# Side-chain changes in a minibinder against a GNAT family N-acetyltransferase

The target is a GNAT family N-acetyltransferase from Alteromonadales.

Target sequence: MPSNFIDEAFVVPTSLDTEHFHFRMLEESIAALDFEAVMSSQKRLQGVFGLGSKWPKVDMTLAENVESLKIHQQEFRSRKAFAYSVFNNSKTKCLGSVYIDPSQSHDYDCDVYLWIRDDSLALDNALYGAVLSWLSSDWPFSNIVFPGRSISWLAWNAALKAG

Starting binder: DNTTTEYVLENATADDMYALIDYFVSQGWDAAPYGLSDDERKYALVYDTGDDDYVLYVLFEYEVRKGRLRVYLMRRKLRNY

Predicted complex (target, then binder):
């Protein structure tokens, strides 16, 4: 039985332009720009996906990143999860990524992860606000959680003890 | 696969909980509170197995007035990004 994370009638946006950011599908065509952003920030990005997560590894290669982006593309096409790359408005520099996953908790509709590169940290709060606004207004979600941001990692993992 | 196992210890003291926490820390677990009040003491412990696929958590939830300690043993699958 297919798990339908999102209503079949919802047309998933492939891009969005905001005051500071251009969002577009995370896919292998921008792998080199994504890899540069990730590895420029490798140490600080540790733990972005949770306690115990090892992404991005210190020795992650471009080829490994390409394989991850292919998986994100497949998930997007099959409506299982929606990952976006975040660019500056001129679309010349990858600033980060946003990941919209089916929630691990019955209390939420989606788990949202996001990061911004080290040299653009001043925009981190703006990115969080833009994504929250976008998902709240344009997506069919009622309850959105940002693990590690809207709830601490410890509280998030403790909330998952029910399975 | 994600798993959670619950143990309930009746007639426990806060010192019983802290002794267990100290034991886990001595074995390499990292511990931190996630909820402290007059009525409840809640701690989460995490252990990095070295396995890319899984992380281990232990939760201690102590009900002060009831003298009840709940211990949750959790194994959580890590998603690759």
């Amino acid at each position: 039985m297919p798990s339908n994370f999102i209503d079949e009638a919802f047309v998933v946006p492939t891009s969005l332009d905001t005051e500071h950011f251009h969002f577009r599908m995370l896919e292998e065509s921008i792998a080199a720009l994504d890899f540069e952003a990730v590895m420029s920030s490798q140490k600080r990005l540790q733990g972005v996906f949770g306690l115990g997560s090892k992404w991005p590894k210190v020795d992650m290669t471009l080829a490994e990143n390409v394989e991850s982006l292919k998986i994100h593309q497949q998930e997007f096409r099959s409506r299982k999860a929606f990952a976006y790359s975040v660019f500056n408005n001129s679309k010349t520099k990858c600033l980060g990524s946003v990941y919209i996953d089916p929630s691990q908790s019955h209390d939420y509709d989606c788990d949202v992860y996001l990061w911004i590169r080290d040299d653009s940290l001043a925009l981190d709060n703006a990115l969080y606000g833009a994504v929250l606004s976008w998902l709240s207004s344009d997506w069919p979600f009622s309850n959105i959680v940002f693990p590690g941001r809207s709830i601490s990692w410890l509280a998030w993992n403790a909330a998952l003890k029910a399975g | 696969d994600n798993t959670t196992t619950e143990y309930v210890l009746e007639n426990a003291t806060a010192d019983d909980m802290y002794a267990l926490i100290d034991y886990f820390v001595s074995q390499g677990w990292d511990a931190a509170p996630y909820g402290l009040s007059d009525d409840e003491r809640k701690y989460a412990l995490v252990y990095d197995t070295g396995d890319d696929d899984y992380v281990l958590y232990v939760l201690f939830e102590y009900e002060v007035r009831k003298g009840r300690l709940r211990v949750y043993l959790m194994r959580r699958k890590l998603r690759n990004y």

Every structure and every effect on binding described here is computed, not measured in an experiment.

## Trial 1: L59W

The binder's Leu59, on strand 4, rests against the target's Ala158 and Lys161. The L59W variant is predicted to perform far worse than the running best, which is the starting design. No reliable bound arrangement emerges, possibly because an indole is too bulky to fit against this target helix.

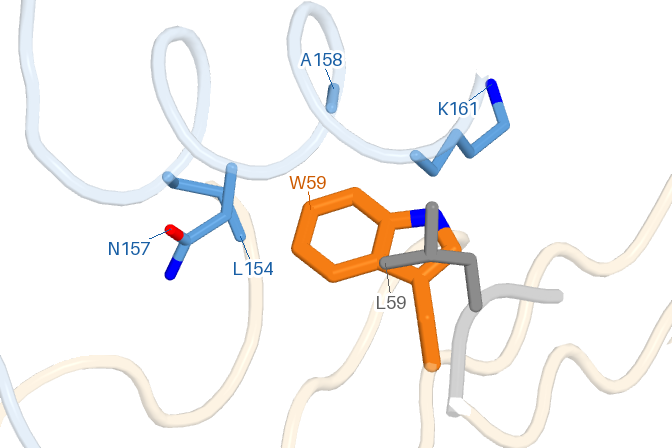
L59W beside target Leu154, Asn157, Ala158 and Lys161, with the old side chain gray, the new one orange and target residues blue. Only one of the repeated predictions is pictured each time, with dashes for its possible hydrogen bonds; the text follows the consensus of the predictions, so the two can differ.

## Trial 2: E61Q

Further along strand 4, Glu61 forms a salt bridge with the target's Lys161. In silico, E61Q should lower affinity for the target. Glutamine has similar reach but only grazes the lysine, so the missing negative charge is the likely cost.

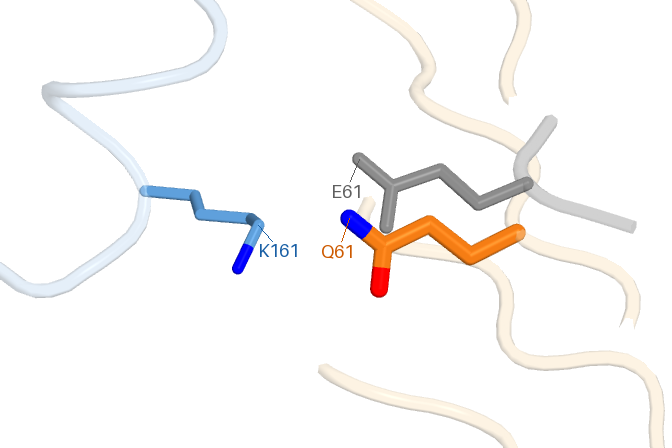
E61Q shown with target Lys161.

## Trial 3: Y72E

On the binder's strand 5, Tyr72 lies against that same Lys161. Y72E makes for a much worse predicted binder, and the complex cannot be modelled with confidence. An acid near a lysine sounds attractive, but the ring probably supplies a broad surface for the lysine's hydrocarbon stem, which glutamate cannot match.

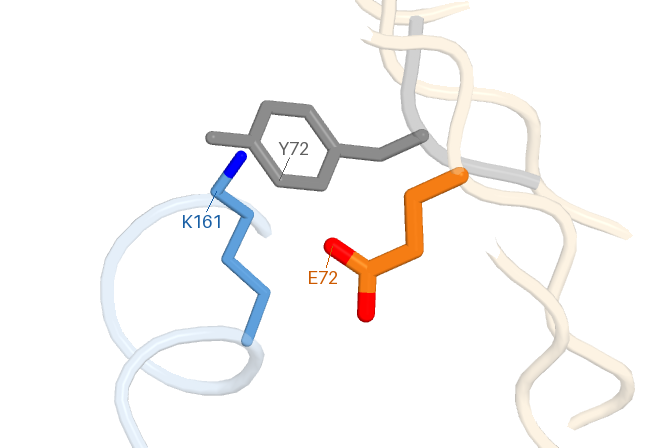
Position 72, changed by Y72E, and the target's Lys161.

## Trial 4: M74Q

The binder's Met74, also on strand 5, contacts the target's Leu160 and Lys161. The M74Q variant is expected to fall far short of the running best. Its placement on the target is uncertain. Since the two side chains are similar in size, the problem may be putting a polar amide against a greasy patch.

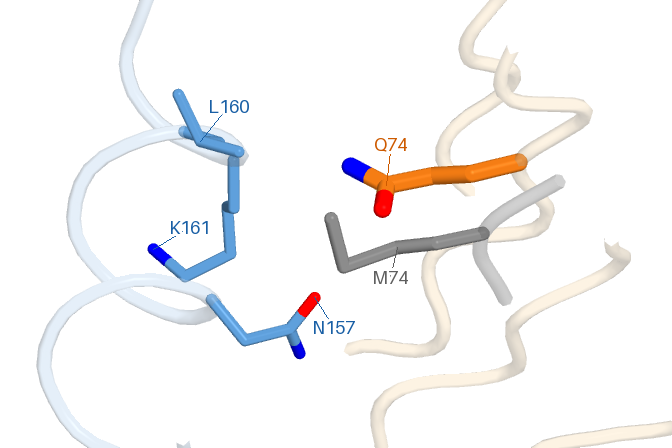
M74Q with target residues Asn157, Leu160 and Lys161.

## Trial 5: A32I

Ala32, on binder strand 2, just brushes the target's Leu154. By the calculation, A32I should weaken binding. Isoleucine does make fuller contact with Leu154, so the contacts don't explain the loss. Adding hydrophobic contact is no guarantee of a gain.

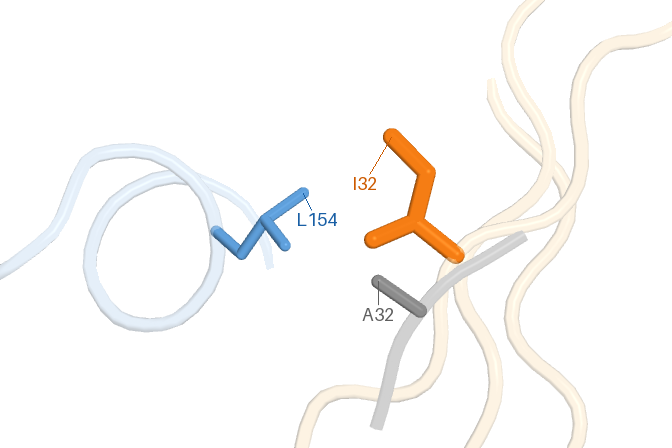
A32I next to the target's Leu154.

## Trial 6: D48W

The binder's loop residue Asp48 makes a salt bridge with the target's Lys54. D48W makes for a worse binder in the prediction.

Tryptophan leans on target Gly52 and Lys54, and binder Ala44 gains contact with Leu154. However, binder Asp52 loses its salt bridge to Lys57, and binder Val55 leaves Gly52. This lysine-bearing target loop seems to value charge pairing over extra bulk.

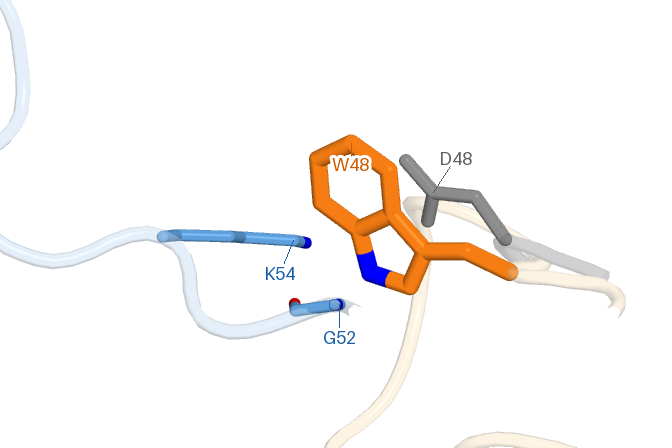
D48W alongside target Gly52 and Lys54.

## Trial 7: D51P

Asp51 sits in the same binder loop and has no persistent contact with the target. The D51P variant is modelled as performing worse than the running best.

Proline makes no lasting contact either. Binder Gly50 gains a backbone hydrogen bond to target Lys54, while binder Asp52 loses its salt bridge to Lys57. Proline's restricted backbone may reshape the loop and misplace the neighboring acid.

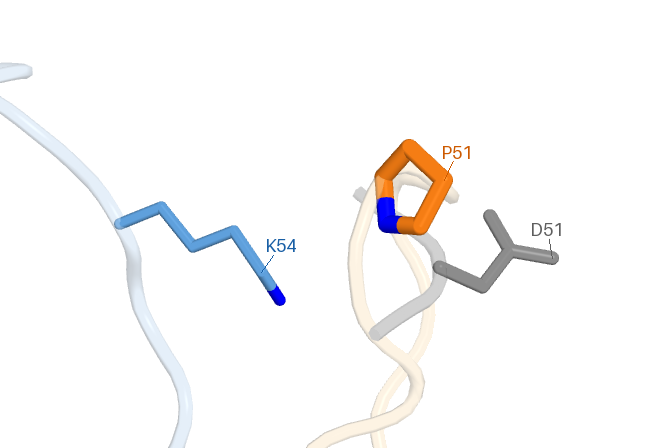
D51P in the vicinity of target Lys54.

## Trial 8: A44L

Ala44, on binder strand 3, hardly reaches the target's Leu154. In silico, A44L should raise affinity, and it becomes the running best.

Leucine settles against both Leu154 and Asn157, plausibly filling space that a methyl group leaves empty. Elsewhere, binder Ala32 closes on Leu154 and binder Asp52 gains a salt bridge with Lys54, while binder Leu78 loses touch with Ser53. The following trials carry A44L.

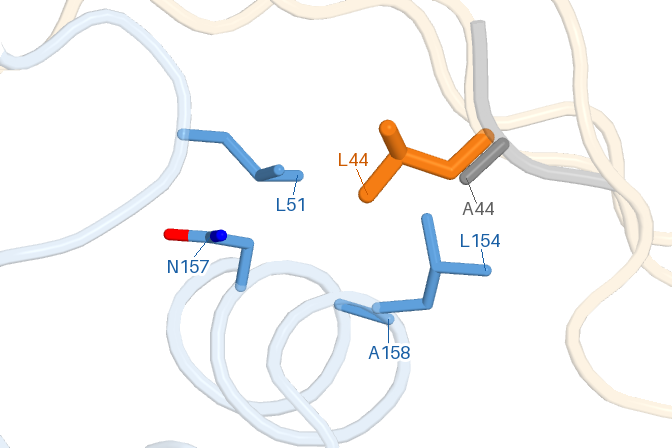
A44L among target Leu51, Leu154, Asn157 and Ala158.

## Trial 9: E61D

This change shortens the binder's Glu61, the salt-bridge partner of target Lys161, by one methylene. E61D makes for a far worse predicted binder.

Aspartate still forms the bridge, so the contacts alone don't account for the drop. Shorter reach, or aspartate's poorer fit in a strand, could be responsible. Together with E61Q, this suggests that both charge and length matter.

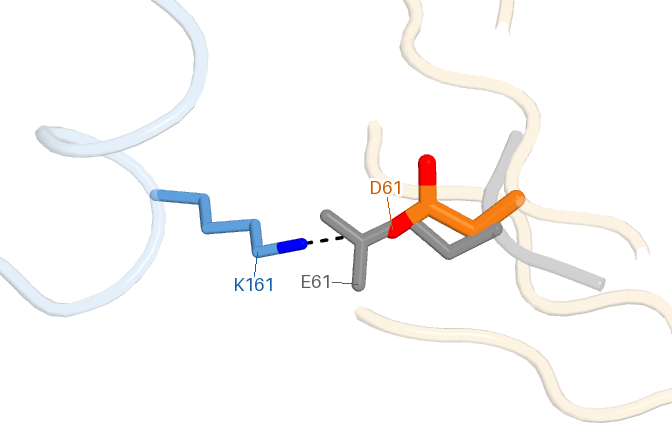
E61D and the target's Lys161.

## Trial 10: Y57W

Tyr57, on binder strand 4, nestles against the target's Leu51 and Asn157, hydrogen bonding to the Leu51 backbone and to Asn157. The Y57W variant is predicted to perform much worse than the running best.

Tryptophan touches Asn157 and Leu160, and binder Tyr81 picks up Trp55, but position 57 loses its hydrogen bonds and its hold on Leu51. Tyrosine's ring and hydroxyl probably link the target's loop and helix in a way the indole cannot.

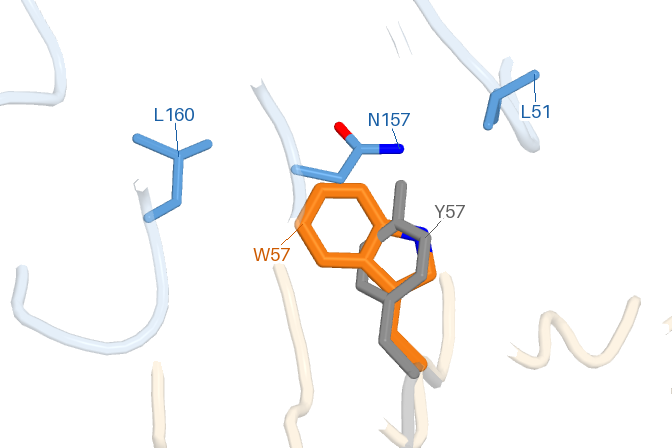
Y57W with target Leu51, Asn157 and Leu160.

## Trial 11: Y81V

The binder's last residue, Tyr81, sits against target Phe49, Tyr99 and Tyr113. It hydrogen bonds to Asp101 and, through its backbone, to Ser68 and His72. Computationally, Y81V should lower affinity.

Valine keeps Phe49, Tyr99 and Ser68 and adds Trp55, but gives up Tyr113, His72 and Asp101. Binder Arg79 also loses its salt bridge to Glu75, and binder Val55 leaves Gly52. New contacts from binder Leu44, Glu61 and Arg79 don't compensate. Valine is likely too short and too nonpolar for this aromatic pocket with polar edges.

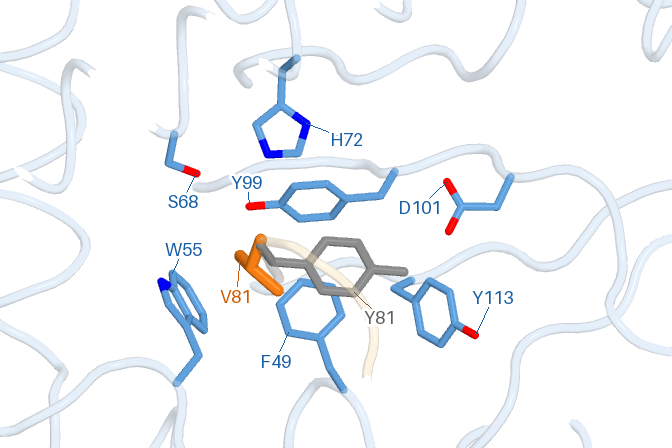
Y81V amid target Phe49, Trp55, Ser68, His72, Tyr99, Asp101 and Tyr113.

## Trial 12: Y34L

In the running best, Tyr34 on strand 2 covers the target's Leu154 and Ala158. Y34L makes for a much worse binder in the model.

Leucine holds only Leu154. Binder Leu44 loses Asn157, Met74 loses Leu160, and Asp52 loses its bridge to Lys54, although Leu78 and Tyr81 gain target Ser53 and Trp55. The cost may lie in this wider loosening more than in losing the ring itself.

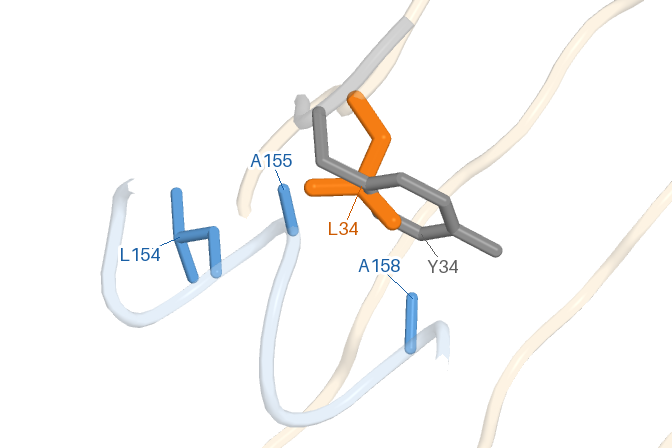
Y34L near target Leu154, Ala155 and Ala158.

## Trial 13: L59R

Here arginine replaces the binder's Leu59, which contacts target Ala158 and Lys161. The L59R variant is expected to do far worse than the running best. As with tryptophan, no dependable complex results. Both replacements are larger than leucine, suggesting a tight space, and arginine would also bring positive charge close to Lys161.

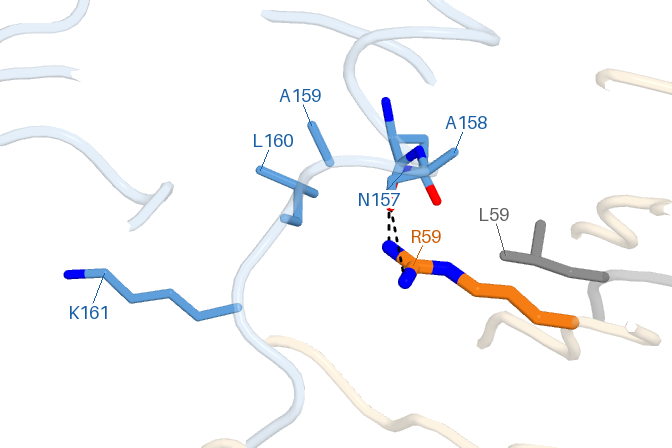
L59R beside target Asn157, Ala158, Ala159, Leu160 and Lys161.

## Trial 14: Y34R

Arginine now takes the place of the binder's Tyr34, the residue lying over target Leu154 and Ala158. In silico, Y34R should leave affinity about the same, so it is not kept.

Arginine lies against target Trp153 instead, and binder Tyr81 gains Trp55. Binder Ala32 and Leu59 lose Leu154 and Lys161 respectively, and Tyr57 loses its hydrogen bond to Asn157. The Trp153 contact, which leucine did not make, may offset these losses. Position 34 apparently need not be aromatic.

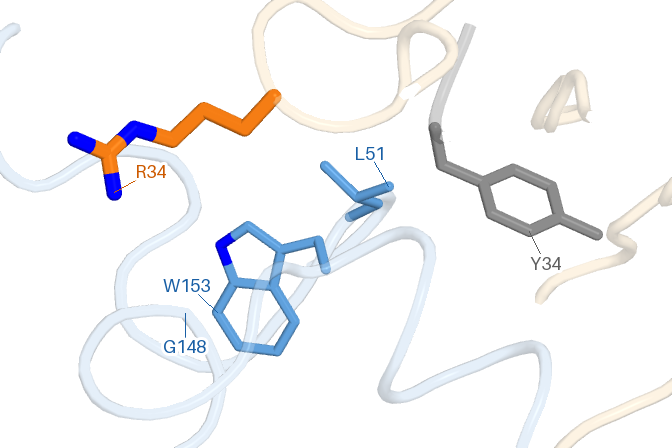
Y34R with target Leu51, Gly148 and Trp153, the old binder laid onto the new pose.

## Trial 15: P33A

Pro33, on binder strand 2, makes only glancing contact with the target's Leu154. P33A makes for a better predicted binder and joins A44L in the running best.

Alanine itself only skims target Leu51 and Leu154. Binder Lys42 now meets Leu154 and Tyr81 gains Trp55, while Ala32 leaves Leu154 and Tyr34 leaves both Leu154 and Ala158. The benefit is probably indirect: replacing proline restores a backbone NH and may let the strand, and the binder with it, settle differently.

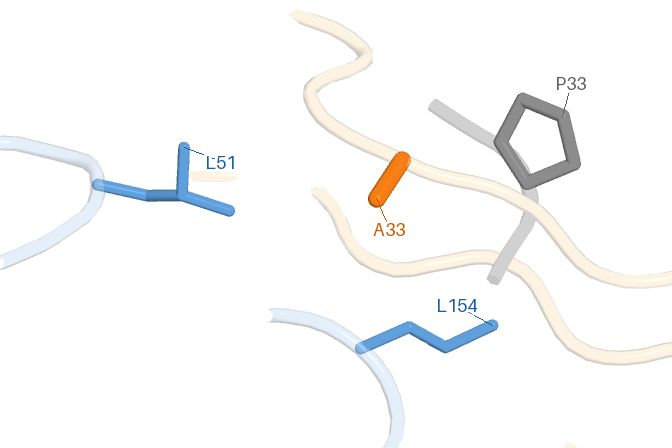
P33A with target Leu51 and Leu154, the old binder laid onto the new pose.

## Trial 16: L78Y

Leu78, in the binder's tail, now only brushes the target's Gly52. The L78Y variant is predicted to perform worse than the running best.

Tyrosine finds no stable contact. Binder Val55 regains Gly52, while Tyr81 gains a backbone hydrogen bond to Trp55 and contact with His72 but loses Tyr113. The larger ring may be disturbing how the tail sits in its pocket.

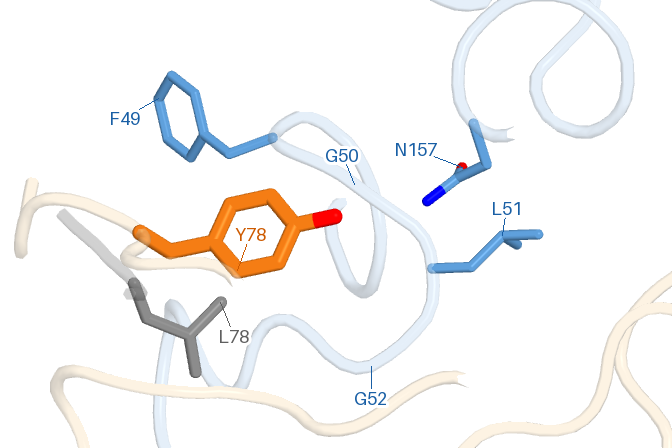
L78Y near target Phe49, Gly50, Leu51, Gly52 and Asn157.

## Trial 17: L20Y

Leu20, on the binder's first helix, has no sustained contact with the target. By the calculation, L20Y should not appreciably alter affinity, and it is not carried forward. Tyrosine stays clear of the target too, which likely explains the indifference.

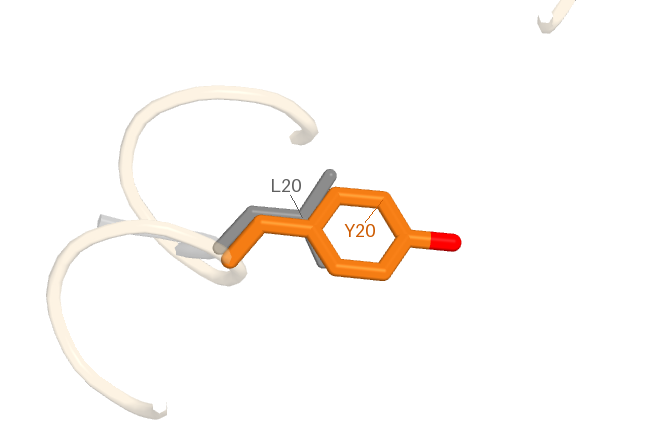
L20Y, with no target residue close enough to be drawn.

## Trial 18: K42E

Lys42, on binder strand 3, leans against the target's Leu154. K42E makes for an essentially unchanged binder in the prediction, so lysine stays. Glutamate keeps the contact, suggesting that Leu154 uses the hydrocarbon part of either side chain and cares little about the charge at its tip.

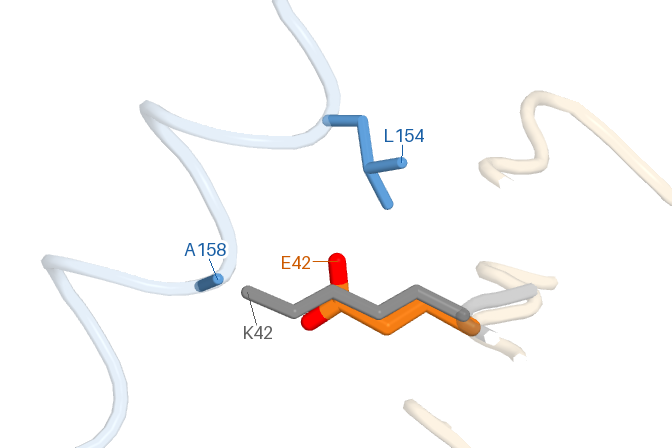
K42E beside target Leu154 and Ala158.

## The overall best design

The best design carries P33A/A44L. It is predicted to bind far better than the starting design, and its interface is modelled with confidence.

Final binder: DNTTTEYVLENATADDMYALIDYFVSQGWDAAAYGLSDDERKYLLVYDTGDDDYVLYVLFEYEVRKGRLRVYLMRRKLRNY

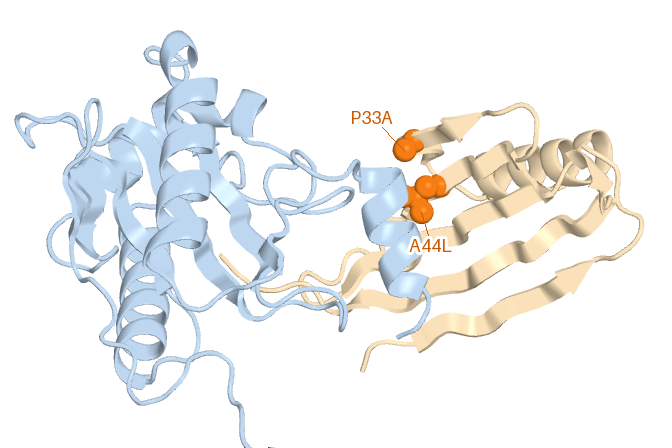
The whole final complex, with the target pale blue, the binder pale orange and the side chains that differ from the start as orange spheres.

## What this target wants

Along the target helix from Leu154 to Lys161, the predictions favor a closely fitted, largely hydrophobic sheet face. That means binder Leu44 against Asn157, a compact Leu59 against Ala158, and Met74 against Leu160 and Lys161. Target Lys161 also favors the ring of binder Tyr72 and the full-length acid of Glu61. Binder Tyr57 ties this helix to the Leu51 loop with its ring and hydroxyl, and alanine is preferred to proline at binder position 33.

Away from the helix, the predictions favor an acid at binder position 48 for target Lys54, and tyrosine at 81 for the pocket of Phe49, Trp55, Tyr99 and Tyr113. Binder Arg76 hydrogen bonds to Gln104 and Arg79 pairs with Glu75 and Asp101, though neither arginine was varied.

The models argue against larger residues at binder positions 32, 57, 59 and 78, glutamate at 72, glutamine at 74, a shortened or neutral residue at 61, proline at 51 and leucine at 34. They tolerate tyrosine at 20, arginine at 34 and glutamate at 42, without a predicted gain.